# Fitting a nanobody to a recombinase domain

The starting design is a 118-residue nanobody set against the catalytic domain of a resolvase/invertase-type recombinase from Gammaproteobacteria. Its CDR2 loop lies along a largely hydrophobic helix, while CDR3 and the framework meet neighboring helices and loops. Every structure and binding outcome here is predicted, and none is measured.

Target: MKYGYARETGDHDLALQLSELEADGCQSVITENQKGFRELNGLMTRLDKGDSLVVWRIDKLADSLTELNGRVEELQKVGVNLCSVLEKFDSSKDSGITKAIISQLAELEK

Starting nanobody: QVQLQESGGGLVQAGGSLRLSCAASGTISSFLAMGWYRQAPGKERELVAGIIINGVTLYADSVKSRFTISRDNAKNTVYLQMNSLKPEDTAVYYCAALRRRSGFEFYWGQGTQVTVSS

Numbering is sequential along each chain and follows no antibody scheme. The binder's I52, N54 and L58 line the target helix from I97 to L108, and its F104 rests on target D59, S64 and L65. Each design mutates the best so far, called the working design.

## CDR2 and the target helix

The first design changes I to V at position 52, L to D at 58 and F to L at 106. I52 touches target I101, L58 covers target I97, A100 and I101, and F106 meets target E87. The variant is predicted to associate about as readily as the start, which stays. V52 adds target Q104 and L105 while D58 loses I101, so gains and losses may cancel.

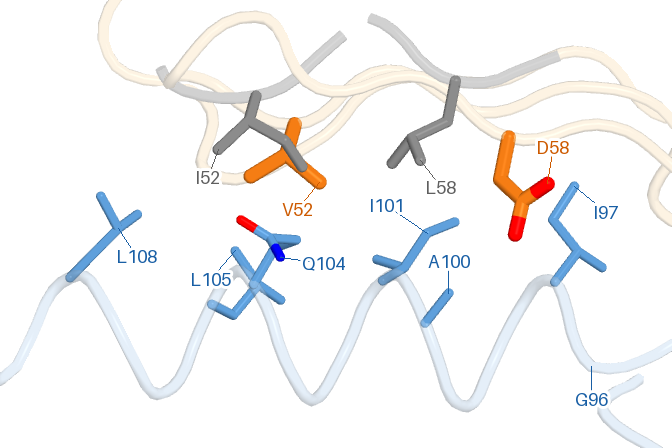
Positions 52 (I to V) and 58 (L to D), old side chains gray and new orange, with target I97, I101 and Q104 in blue. Dashes in these pictures mark polar contacts in a single prediction; the description keeps to bonds found in a majority of the models.

Next come N to Y at position 54, which rests on target L108, and R to K at 100, which forms a salt bridge with target E109. Compared with the working design, predicted affinity drops sharply. No reliable pose emerges, though the bulky tyrosine seems a likelier cause than the charge-preserving lysine.

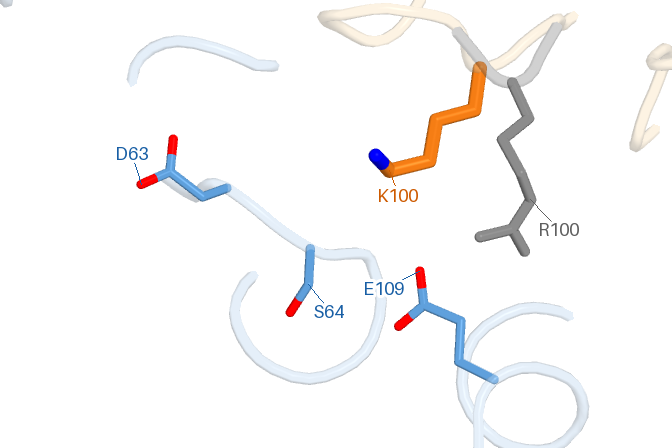
R to K at position 100, near target S64 and E109.

Three neighbors change together: I to T at positions 52 and 53, and N to F at 54. The originals respectively touch target I101, graze L108 and rest on L108. Modelled binding is judged far worse. The placement is uncertain, but polar threonines may suit this greasy helix poorly.

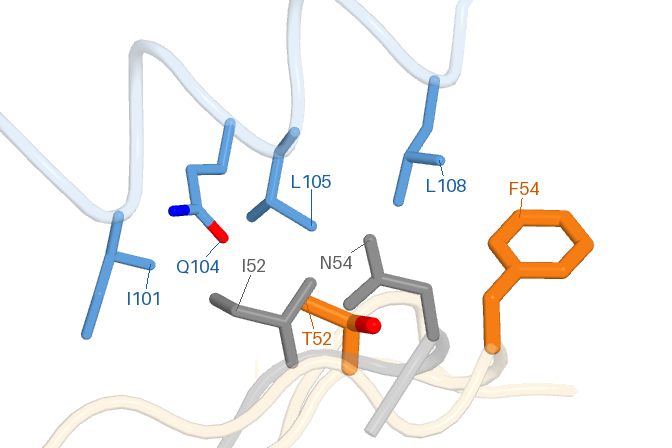
Positions 52 (I to T) and 54 (N to F), along target I101 and L108.

Another design takes G to K at position 50, I to F at 53 and Y to W at 59, sites that only brush target I101, L108 and I97, respectively. It is expected to fall far short of the working design. All three side chains grow, so crowding is plausible, though no dependable pose confirms it.

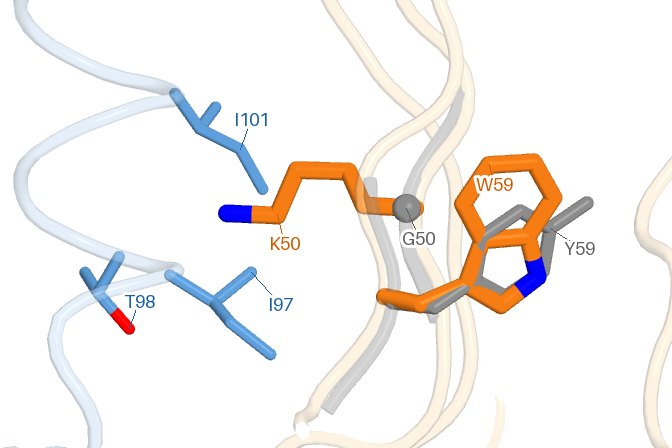
Positions 50 (G to K) and 59 (Y to W), overlaid on the earlier pose beside target I97 and I101.

I to V at position 52 returns with R to L at 100, altering the partners of target I101 and E109. This variant is predicted to associate more readily and becomes the working design. V52 now meets target Q104, which also gains a hydrogen bond from binder N54, while L100 makes no lasting contact. The salt bridge appears dispensable, and the smaller valine may let CDR2 settle, although neither mutation is tested alone.

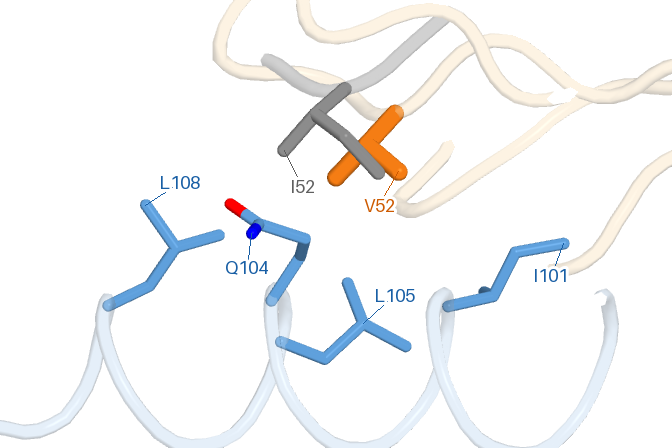
I to V at position 52, with target I101 and Q104.

## CDR1, CDR3 and their neighbors

L to F at position 32 alters a contact with target L105, and N to Q at 54 lengthens the partner of target Q104 and L108. The computed result is a large loss of affinity. The pose is unresolved, but the hydrogen bond may need asparagine's shorter reach.

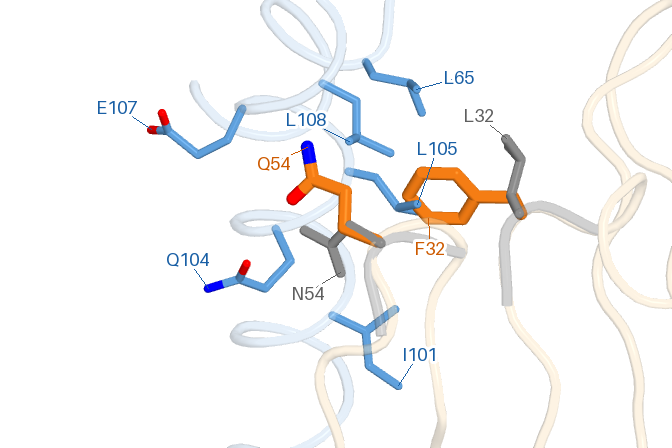
Positions 32 (L to F) and 54 (N to Q), overlaid on the earlier pose near target Q104 and L105.

The next design combines L to E at position 58, L to Y at 98, G to Y at 103 and F to M at 104. L58 covers the target helix, while L98 and G103 skim target L105 and D59. F104 nestles against target I58, D59 and L65, with a backbone hydrogen bond to D59. Predicted binding is judged much poorer, with no trustworthy placement. Losing the ring from that partly hydrophobic patch could contribute.

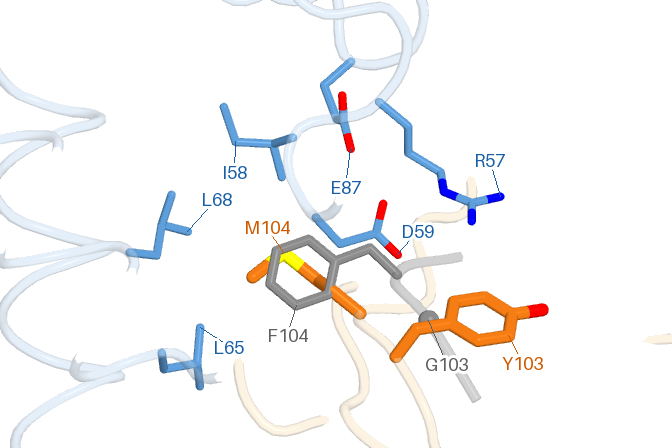
Positions 104 (F to M) and 103 (G to Y), by target I58, D59 and L65.

Now A goes to F at position 33, M to S at 34, V to I at 52 and F to E at 106. A33 grazes target I101, M34 has no stable partner, and V52 and F106 meet target Q104 and E87. The variant is expected to trail the working design badly. No clear pose results, but a glutamate beside target E87 could be repelled.

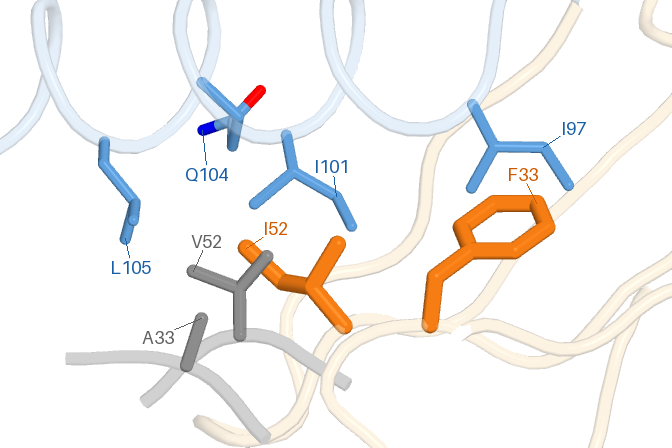
Positions 52 (V to I) and 33 (A to F), with target I101 and Q104.

Within CDR3, L to T at position 98, F to L at 104 and F to V at 106 shrink side chains near target L105, L65 and E87, respectively. The variant is predicted to associate far less readily. Lost hydrophobic surface is a reasonable guess, although the complex is too uncertain to inspect.

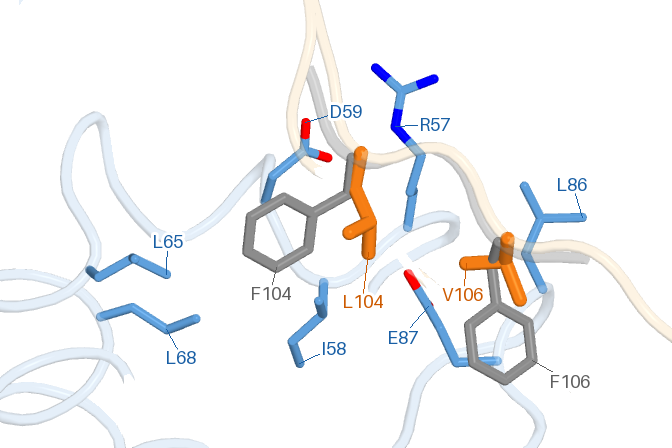
Positions 104 (F to L) and 106 (F to V), overlaid on the earlier pose by target L65 and E87.

L to F at position 58 and F to L at 104 swap the residues covering target I97, A100 and I101 and target I58, D59 and L65. Modelled affinity falls steeply, without a credible pose. Overall composition is unchanged, which suggests that shape matters as well as greasiness.

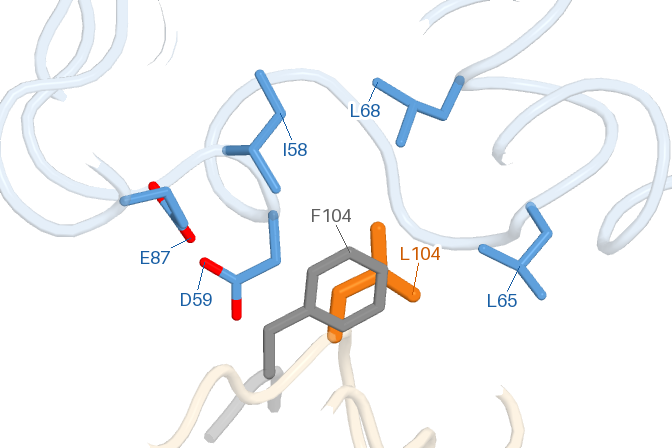
F to L at position 104, among target I58, D59 and L65.

Then come L to Q at position 32, A to F at 33 and R to S at 101. L32 leans on target L105, A33 scarcely reaches target I101, and R101 has no regular contact. Predicted binding is judged far better, making this the working design. Q32 meets target L108 and F33 presses on target I101, while binder D61 and W108 gain hydrogen bonds to target S95 and L86. The ring plausibly fills space that alanine leaves empty, so its earlier setback may reflect the accompanying mutations.

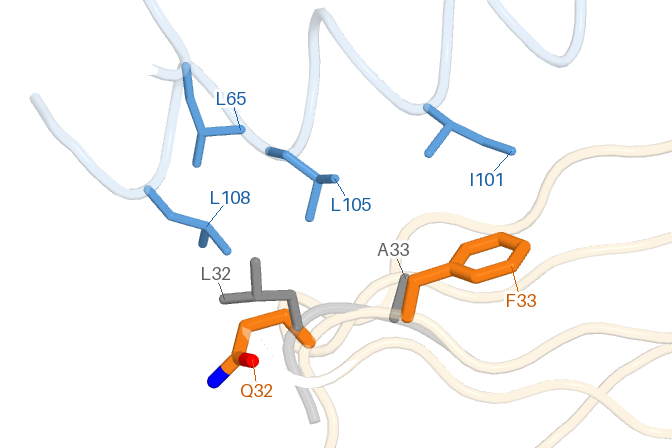
Positions 32 (L to Q) and 33 (A to F), facing target I101, L105 and L108.

F to A at position 33 and L to R at 100 join L to M at 58 and F to L at 106. F33 and L58 share target I101, L100 brushes target L65, and F106 covers target L86 and E87. This variant is expected to fall well below the working design. Its pose is undetermined, but removing the ring from target I101 may be costly.

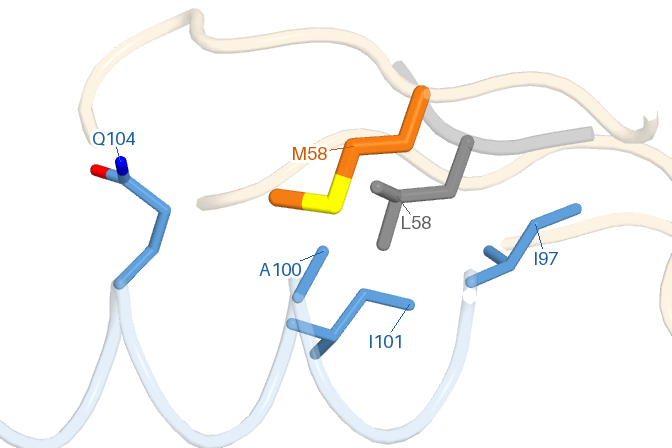
L to M at position 58, over target I97, A100 and I101.

## Around target R57 and Q104

The following design carries V to I at position 56, T to A at 57, G to P at 103 and F to T at 106. V56 touches target Q104, T57 lacks a steady partner, G103 skims target D59, and F106 lies on target L86 and E87. It is predicted to associate more readily, and all four mutations carry forward. I56 keeps target Q104, P103 reaches target R57, and L100 now contacts target L65 and L105, though T106 makes only glancing contact. Proline may stiffen CDR3 in a useful shape.

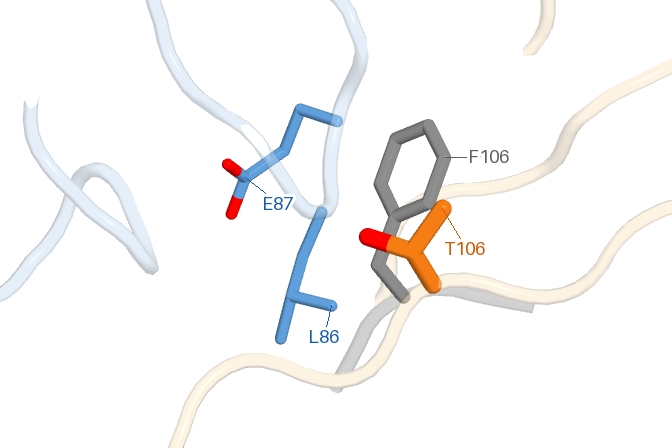
F to T at position 106, beside target L86 and E87.

Next are F to L at position 33, V to E at 52, P to I at 103 and F to L at 104. These sites touch target I101, Q104, R57 and the patch around I58, respectively. Against the working design, computed affinity suffers a large loss. Without a settled pose, removing two aromatic contacts is only a possible explanation.

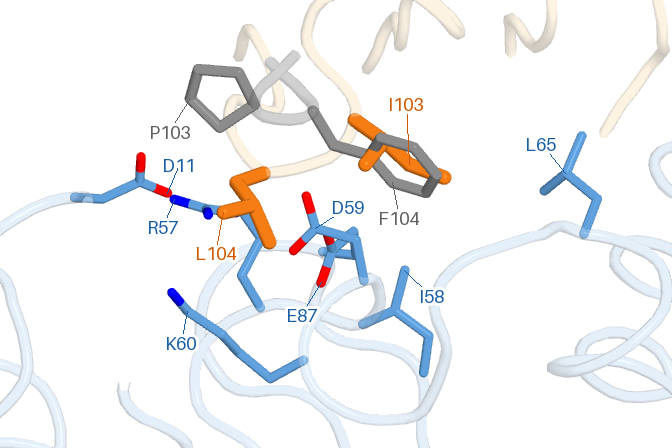
Positions 104 (F to L) and 103 (P to I), overlaid on the earlier pose near target R57 and L65.

Another combination is N to L at position 54, L to W at 58, Y to I at 59 and F to R at 104. N54 bonds to target Q104, L58 covers target A100 and I101, Y59 grazes target I97, and F104 spans target R57, I58, D59 and L65. Modelled binding is judged far weaker. No convincing complex forms, but leucine's inability to make a side-chain hydrogen bond may matter.

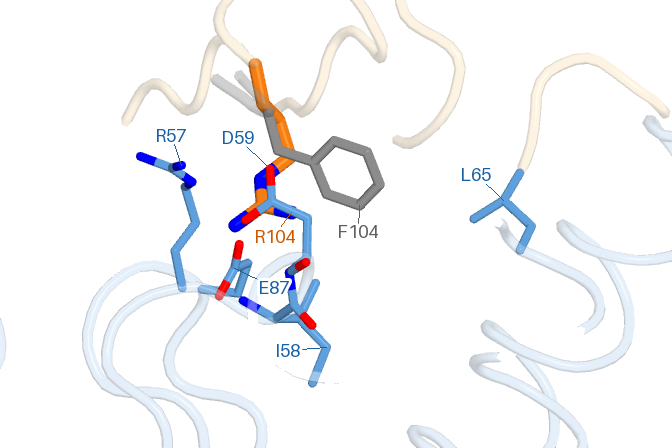
F to R at position 104, overlaid on the earlier pose with target R57, D59 and L65.

I to T at position 56, P to N at 103, F to K at 104 and T to M at 106 alter residues beside target Q104, R57, I58 and E87, respectively. The variant is expected to lag far behind the working design. T56 hydrogen-bonds to target Q104 and M106 meets target E87, but N103 loses steady contact. K104 keeps target R57 and D59 while giving up I58, L65 and the backbone hydrogen bond. Positive charge near an aspartate seems a poor substitute for the ring's packing.

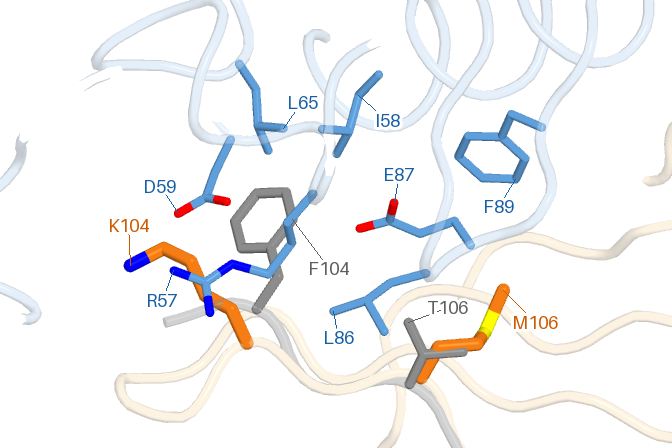
Positions 104 (F to K) and 106 (T to M), with target R57, D59 and E87.

V to I at position 52 and L to H at 58 change the partners of target Q104 and of target A100 and I101. This variant is predicted to associate much less readily. I52 shifts to target L105 while H58 keeps both contacts. Binder R45, L47 and I53 lose target K88, F89 and L108, suggesting that small local changes can shift the whole nanobody.

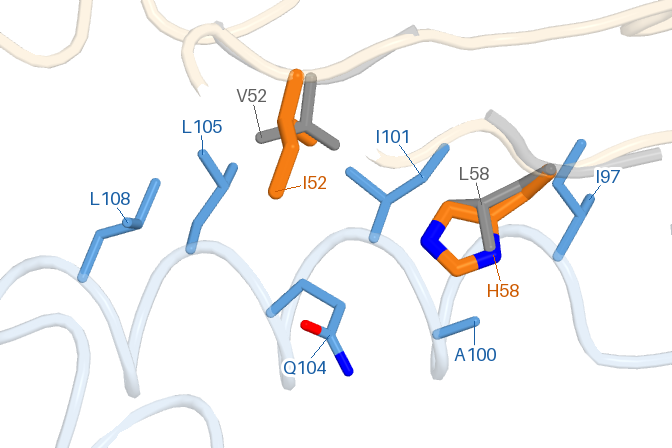
Positions 58 (L to H) and 52 (V to I), along target A100, I101 and L105.

## What the target wants

The best design is the one that introduces P103, and it is predicted to bind far better than the start. Its new residues are Q32, F33, V52, I56, A57, L100, S101, P103 and T106.

Final nanobody: QVQLQESGGGLVQAGGSLRLSCAASGTISSFQFMGWYRQAPGKERELVAGIVINGIALYADSVKSRFTISRDNAKNTVYLQMNSLKPEDTAVYYCAALRLSSPFETYWGQGTQVTVSS

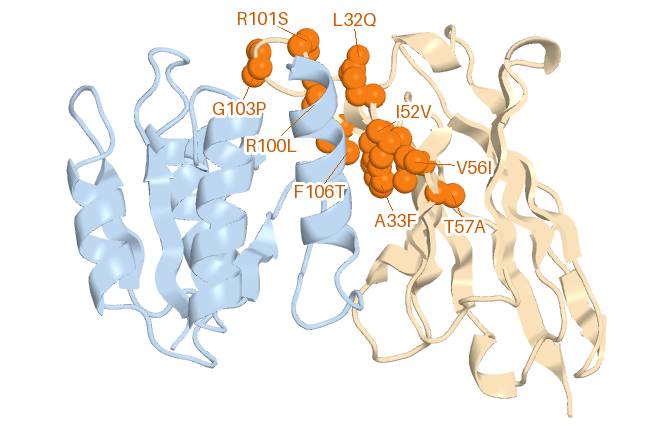
The final complex, target pale blue and binder pale orange, with side chains that differ from the start as orange spheres.

The predictions favor well-fitted hydrophobic side chains: binder F33 and L58 on target I101, L100 across target L65 and L105, and F104 on target I58, D59 and L65, with P103 beside target R57. Around target Q104, they favor a compact V52, an aliphatic I56 and a short hydrogen-bonding N54. The framework supports these contacts, with L47 on target F89 and I97 and a salt bridge from E44 to target K93.

They argue against replacing binder F104 or N54, since every design that does so fares far worse, and they suggest caution with rings at position 58 or acidic residues facing target E87. Because the mutations always come in groups, each of these preferences remains an inference.